# Mutating a nanobody against an SCP2 domain-containing protein

The target, from an unclassified Hyphomicrobium: MIGLFERLPALVEANADLVKRGRFLSTDFALVVGATPLLVRVEAGRVTSVARGPFLLRPWTFSITAAPETWLKLLKPVPDPGTHDLMALSKVGLARIEGNLQPFMANLQVIKDIVTAPRALM

The starting nanobody: QVQLVESGGGLVQPGGSLRLSCAASGFTFSINTMSWVRQAPGEGFEWVSSINDGGRINDGDSAKGRFTTSRDDAKNTLYLQMSNLQPEDTGVYYCATSYYLSPGNYRLSWGQGTQVTVSS

A model of the two together, with the target as the first chain:
């Protein structure tokens, strides 16, 4: 699971449409797999790094937290209804979205596509 | 306990109008950003708009020019006035709040949704 997210720089770079759609997004956010935070750095729509925690000062703008099994369900190549969409997971309480949520809400589809990019490796 | 209850959905013809309401309780409504989010059949969720505690509105692309978001802090109610509705506006409309936890730290919470159907 964590290794899949560590591939995000290459996976997003290979998707030229996603990079173009996300070109106005620059943010740091955490993908939290169980108790392990992964700091994802986005610069102008490109994922420039993914760093595995722990982190002393929580150096991210917002976080998305879910159990490892929830992340696995989301990342299935053909995910089941109800676990196919990050916002659907948030609605039922399987994912927690916290922090400064303005960049998340304003870039919702781009962020969803970044997070689900590892489906290509499943 | 945060509660958000949407209402005002229904069936309308193309070009029609609806006003959605979201009754909020269990938190201090007046200090929280409120949002509308929708889900078309078979699709993911789409952000429609947000309105902050000072009344500043941020619209998503689908809302610009047709939808007006407002809030009444005395009634703990969020509104969405929709006009010139088209079939692609069909979906479930959810009220969501960025619930305050601490300075600069909010959590996303959801209502149950109200159905909007636009068809001739």
């Amino acid at each position: 699971m964590i290794g899949l997210f560590e591939r995000l720089p290459a996976l997003v770079e290979a998707n030229a449409d996603l990079v173009k759609r996300g070109r106005f997004l620059s943010t740091d956010f955490a993908l939290v797999v169980g108790a392990t935070p992964l700091l994802v750095r986005v610069e102008a729509g490109r994922v420039t790094s993914v760093a595995r925690g722990p982190f002393l000062l929580r150096p991210w703008t917002f976080s998305i937290t879910a159990a490892p099994e929830t992340w696995l369900k989301l990342l299935k190549p053909v995910p089941d209804p109800g676990t196919h969409d990050l916002m659907a997971l948030s609605k039922v309480g399987l994912a927690r979205i916290e922090g400064n949520l303005q960049p998340f809400m304003a870039n919702l589809q781009v962020i969803k596509d970044i997070v689900t990019a590892p489906r290509a490796l499943m | 306990q945060v509660q958000l209850v949407e209402s005002g959905g229904g069936l309308v013809q193309p070009g029609g109008s609806l006003r959605l309401s979201c009754a909020a309780s269990g938190f201090t409504f007046s200090i929280n950003t409120m949002s509308w989010v929708r889900q078309a059949p078979g699709e993911g969720f789409e952000w429609v708009s947000s309105i902050n505690d000072g009344g500043r509105i941020n619209d998503g692309d689908s809302a610009k020019g047709r939808f007006t978001t407002s809030r009444d802090d005395a009634k703990n109610t969020l509104y969405l006035q929709m006009s010139n509705l088209q079939p692609e506006d069909t979906g479930v409309y959810y009220c969501a709040t960025s619930y305050y936890l601490s300075p600069g730290n909010y959590r996303l919470s959801w209502g149950q949704g109200t159905q909007v159907t636009v068809s001739s």

The site combined helical target residues, including Met87, Lys91, Leu101 and Met105, with the Arg96–Glu98 strand and the Gly99 loop. The nanobody's framework lay against the helices, and CDR3 followed the strand. Numbering is sequential along each chain, rather than by an antibody scheme.

All structures and outcomes were computed predictions, untested by experiment. Each variant was compared with the baseline, the best design up to that point.

## 1. Ser35 to Phe, Tyr99 to Glu

In CDR1, Ser35 grazed target Met105; in CDR3, Tyr99 made no lasting contact. Together, the mutations produced a predicted gain in binding and were carried forward. Phe35 packed against target Met105, while Glu99 stayed free. An aromatic ring suits methionine's nonpolar surface, but neither mutation was tested alone.

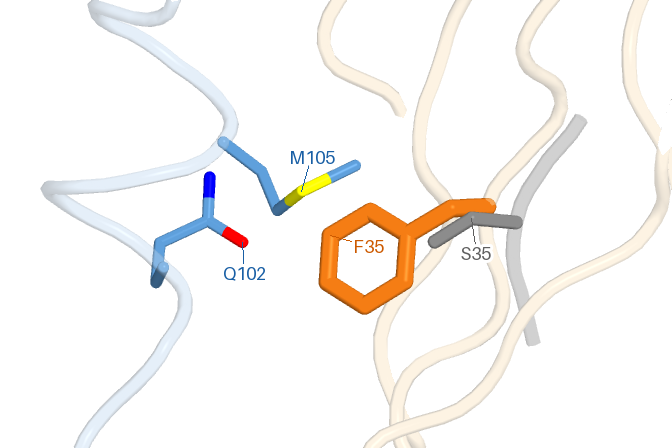
Ser35 to Phe near target Gln102 and Met105, with the old side chain gray, the new one orange and target residues blue. The close-ups each come from a single predicted structure, whose polar contacts are dashed; a bond that most other predictions lack is treated as absent in the text.

## 2. Phe35 to Leu, Arg107 to Asp

Phe35 rested on target Met105, and CDR3's Arg107 formed a salt bridge with target Glu98. Predicted binding was judged far worse, and no reliable pose emerged. A smaller side chain at 35, or repulsion between Asp107 and target Glu98, could have been responsible.

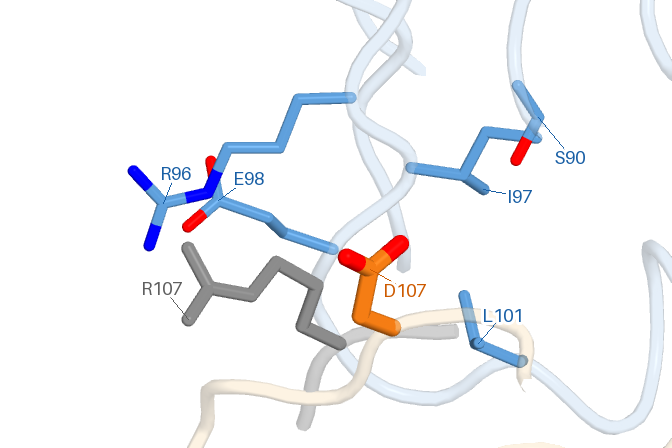
Arg107 to Asp beside target Arg96, Ile97 and Glu98.

## 3. Ser98 to Leu

Ser98, in CDR3, lightly touched target Leu101. With leucine there, engagement was expected to be severely impaired. The complex could not be modelled confidently; perhaps the position lacked room for a larger side chain.

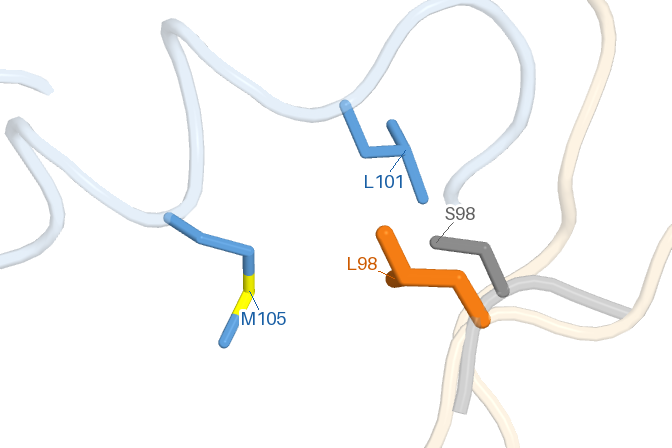
Ser98 to Leu near target Leu101 and Met105.

## 4. Ser98 to Trp, Tyr106 to Arg

Ser98 bordered target Leu101, while CDR3's Tyr106 lay against target Gly99, their backbones hydrogen-bonded. The pair caused a large predicted loss in binding. No dependable pose remained. Crowding at 98 would fit the leucine result, although Arg106 may have contributed.

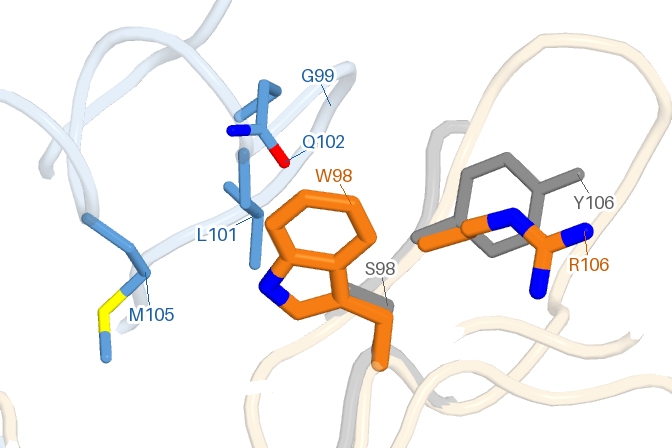
Ser98 to Trp and Tyr106 to Arg near target Gly99, Leu101 and Gln102.

## 5. Arg107 to Lys

Arg107 both packed and paired its charge with target Glu98. The lysine variant's modelled binding was judged worse. Lys107 only brushed the strand, without a salt bridge, and binder Leu108 stopped packing on target Ile97. Positive charge alone apparently could not preserve the local fit.

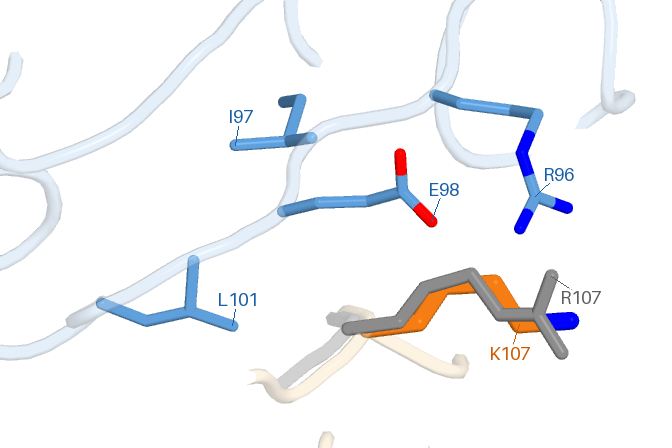
Arg107 to Lys beside target Arg96, Ile97 and Glu98.

## 6. Ser50 to Leu, Arg107 to Trp

Ser50, in CDR2, skimmed target Gln102, and Arg107 still paired with target Glu98. With both replaced, predicted engagement was greatly weakened. The binder had no convincing placement. Either bulky nonpolar side chain might have fitted poorly against its polar neighbor.

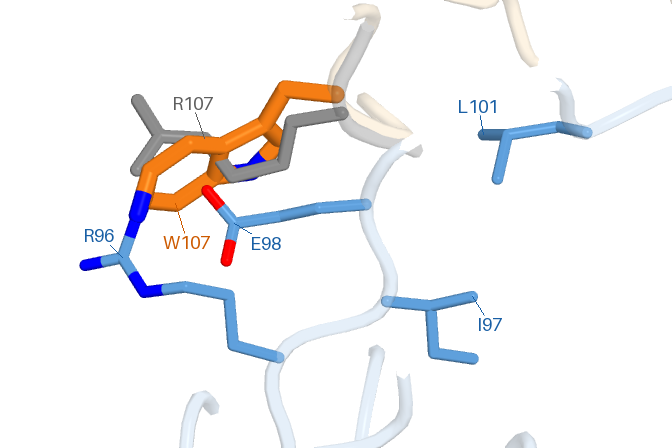
Arg107 to Trp beside target Arg96, Ile97 and Glu98.

## 7. Arg107 to Pro

This mutation also removed the side chain paired with target Glu98. It yielded a computed gain in binding and entered the baseline. Pro107 packed on target Arg96, Phe35 reached target Leu101, and framework Val37 met target Met87 and Met105. Binder Asn105 and Tyr106 lost hydrogen bonds to target Gly99, as did Phe45 to target Lys112. Proline's rigid ring may have set the loop for closer nonpolar packing, outweighing the lost polar contacts.

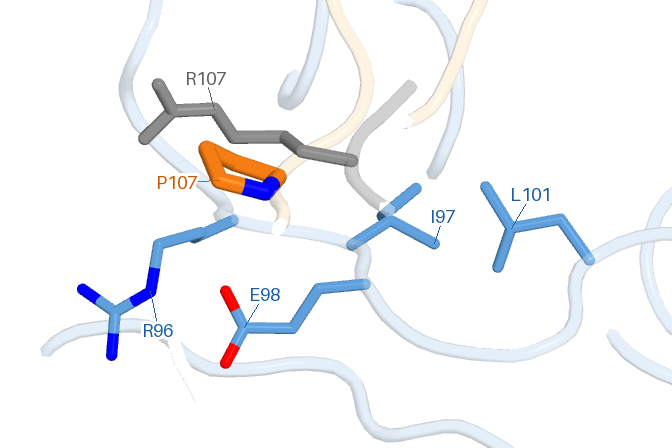
Arg107 to Pro beside target Arg96, Ile97 and Glu98.

## 8. Phe35 to Leu

Phe35 now spanned target Leu101 and Met105. With leucine as the only change, predicted binding was rated much poorer, and the pose became uncertain. Hydrophobicity without the broad ring seemed insufficient. This mutation alone might therefore have explained variant 2.

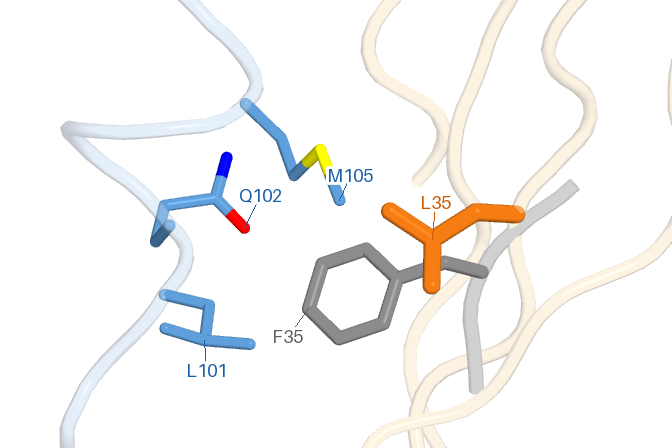
Phe35 to Leu near target Leu101, Gln102 and Met105.

## 9. Phe35 to Tyr

Tyrosine added a hydroxyl to the ring lying on target Leu101 and Met105. Engagement was predicted to be impaired. Tyr35 kept only the methionine contact, although binder Asn105 gained a hydrogen bond to target Arg96. The polar hydroxyl probably suited this oily patch poorly.

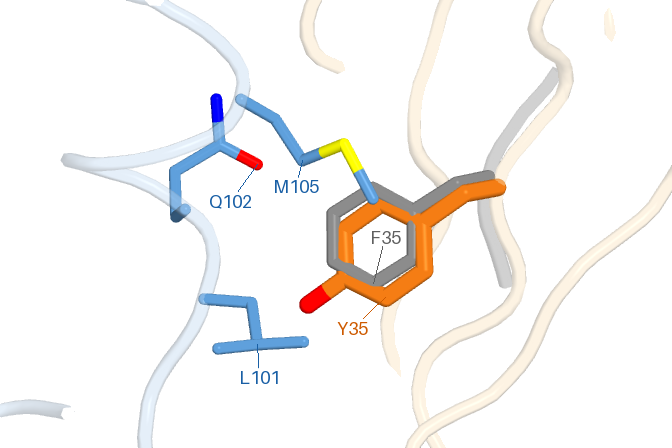
Phe35 to Tyr near target Leu101, Gln102 and Met105.

## 10. Pro103 to Tyr

Pro103, in CDR3, scarcely reached target Arg58. Tyrosine brought a predicted gain in binding and was retained. It made no persistent target contact, and binder Tyr106 ceased packing on target Gly99. The contacts did not explain the gain.

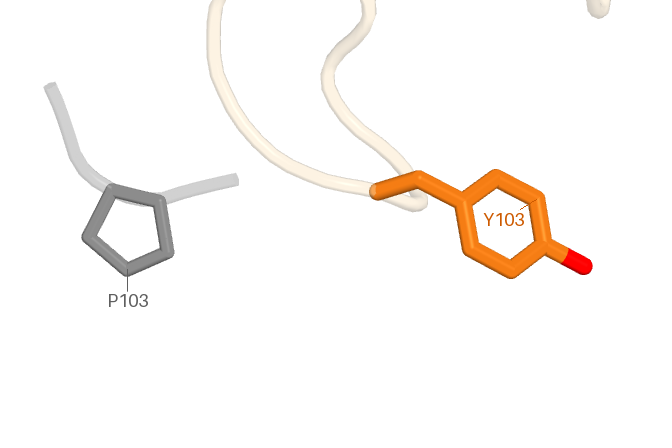
Pro103 to Tyr, with the old binder overlaid on the new pose and no target residue close enough to draw.

## 11. Leu108 to Ile

Leu108, in CDR3, nestled among target Met87, Ile97, Leu101 and Met105, and its backbone hydrogen-bonded to that of Ile97. The isoleucine variant's computed binding was judged far worse. Only the contact with target Leu101 survived. Branching nearer the backbone probably spoiled both packing and strand pairing.

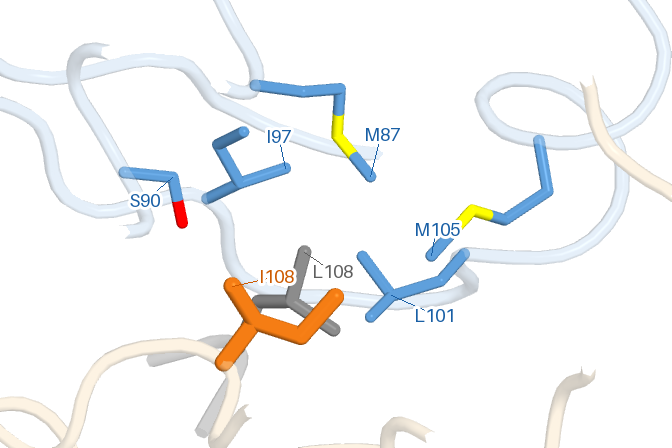
Leu108 to Ile among target Met87, Ile97, Leu101 and Met105.

## 12. Ile57 to Val, Tyr100 to Arg

Neither Ile57 in CDR2 nor Tyr100 in CDR3 touched the target consistently. With both mutations, expected engagement was enhanced, and this variant became the baseline. The new residues also stayed clear, while binder Asn105 settled against target Gly99. Any benefit was presumably indirect and could not be assigned to either mutation.

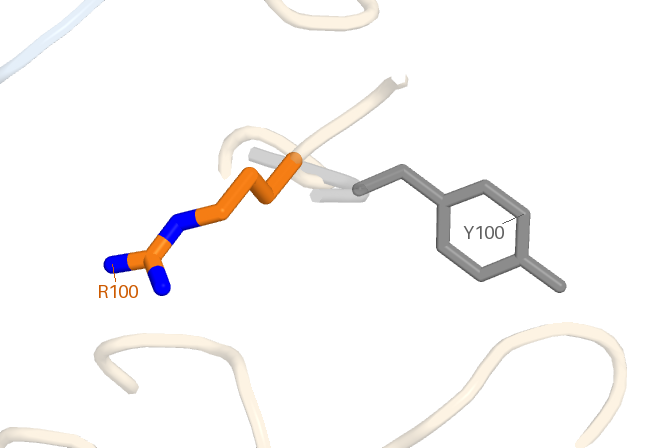
Tyr100 to Arg, with no target residue close enough to draw.

## 13. Pro107 to Trp

Pro107 rested against target Arg96. Tryptophan produced a steep loss in predicted binding. It kept that contact, and Phe45 regained its backbone hydrogen bond to target Lys112. However, Val37 left target Met87 and Met105, and binder Asn58 left target Gln102. This partial reversal of variant 7 suggested that proline helped seat the wider interface.

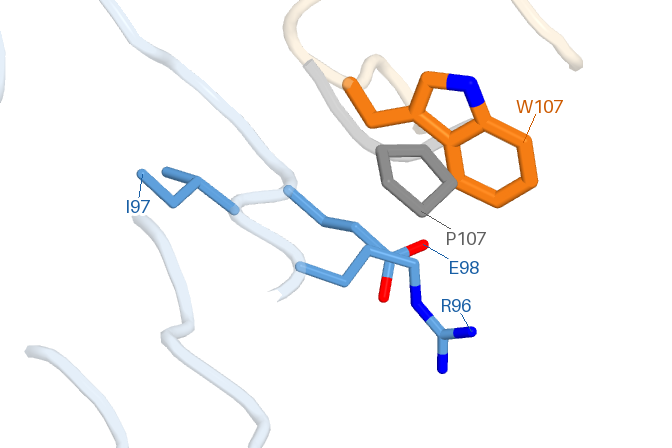
Pro107 to Trp beside target Arg96, Ile97 and Glu98.

## 14. Phe35 to Asn, Asn105 to Asp

Phe35 covered target Leu101 and Met105, and CDR3's Asn105 touched target Gly99. Modelled binding was judged much worse. Asn35 reached only target Met105, which Val37 no longer touched. Asp105 lay against the like-charged target Glu98, and binder Ser98 lost a hydrogen bond to target Gly99. Poorer packing and repulsion were both plausible causes.

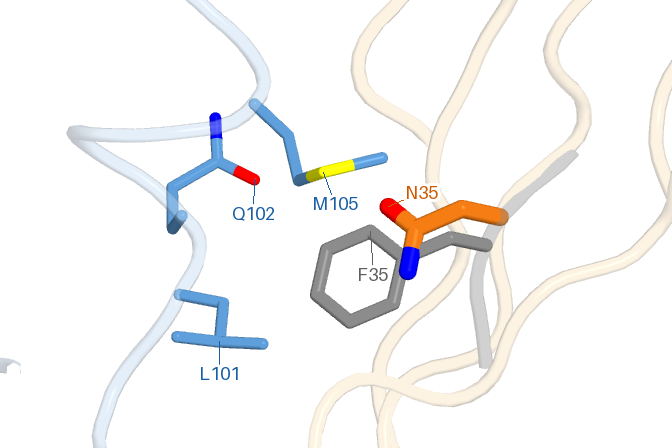
Phe35 to Asn near target Leu101, Gln102 and Met105.

## 15. Leu108 to Phe

Leu108 occupied the pocket between target Ile97 and the helices. With phenylalanine, engagement was predicted to suffer badly. No trustworthy pose was found; the ring was probably too large or rigid for the space.

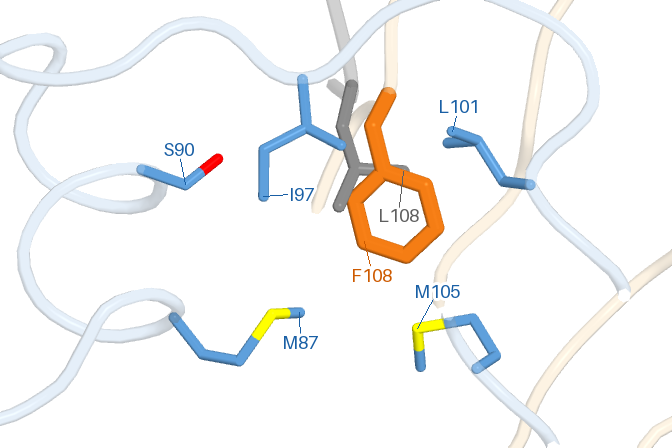
Leu108 to Phe among target Met87, Ile97, Leu101 and Met105.

## 16. Ser98 to Gly, Leu108 to Val

Ser98 hydrogen-bonded to the target's Gly99 backbone and packed on its Leu101, while Leu108 filled the pocket. Shortening both caused a large predicted loss in binding. Gly98 lost the hydrogen bond. Val108 kept the strand pairing but missed both target methionines, although binder Trp110 gained contact with target Met105. An underfilled pocket or a looser loop could have been responsible.

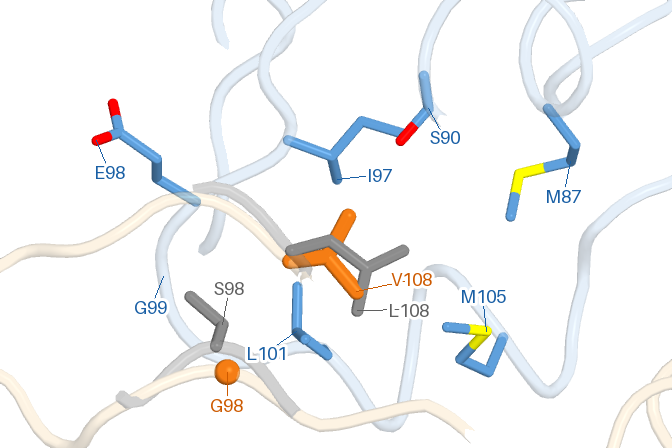
Leu108 to Val and Ser98 to Gly near target Met87, Ile97, Gly99, Leu101 and Met105.

## 17. Phe35 to Ala

Alanine removed the ring contacting target Leu101 and Met105. Predicted binding was judged far worse, with no credible pose. A methyl group presumably left too much of the patch uncovered.

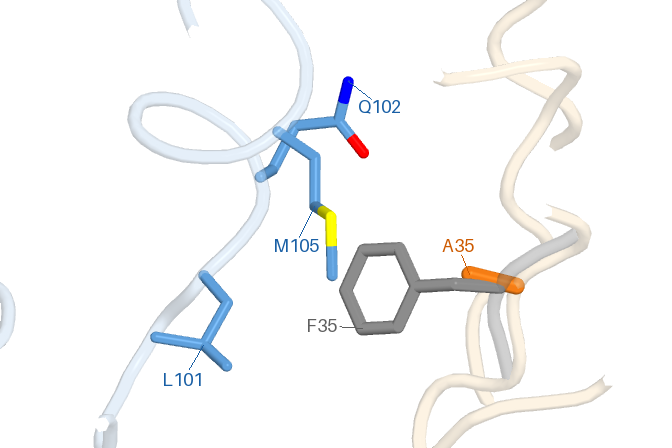
Phe35 to Ala near target Leu101, Gln102 and Met105, with the variant overlaid on the earlier design's pose.

## The final design

Variant 12 was the best overall, with a confidently modelled interface and far better predicted binding than the start. It carried Phe35, Val57, Glu99, Arg100, Tyr103 and Pro107.

Its sequence: QVQLVESGGGLVQPGGSLRLSCAASGFTFSINTMFWVRQAPGEGFEWVSSINDGGRVNDGDSAKGRFTTSRDDAKNTLYLQMSNLQPEDTGVYYCATSERLSYGNYPLSWGQGTQVTVSS

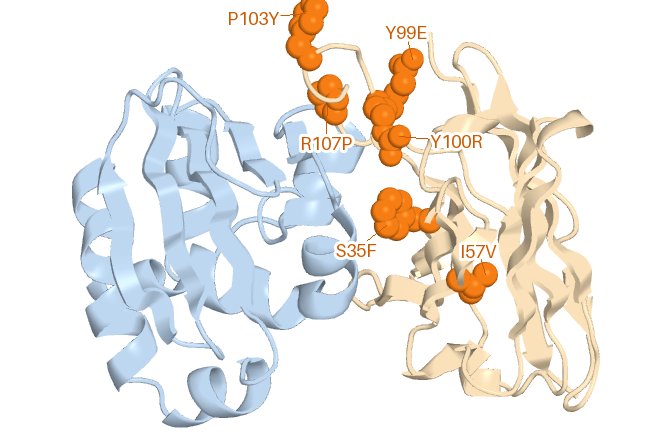
The final complex, with the target pale blue, the binder pale orange and side chains differing from the start as orange spheres.

## What the target wants

The predictions favored closely fitted nonpolar packing over target Met87, Ile97, Leu101 and Met105. On the binder, this meant phenylalanine at 35, leucine at 108 with its backbone paired to the target strand, and proline at 107, which surpassed a salt-bridging arginine. Small, hydrogen-bonding serine suited position 98.

Framework Val37, Phe45, Trp47, Tyr94 and Trp110 covered the helices, though none was varied. Binder Ser50 and Asn58 met target Gln102. Positions 57, 99, 100 and 103 accepted mutations without making steady target contacts.

The predictions disfavored smaller or more polar replacements for Phe35, bulk at 98, lysine or tryptophan at 107, and even a change of branching at 108.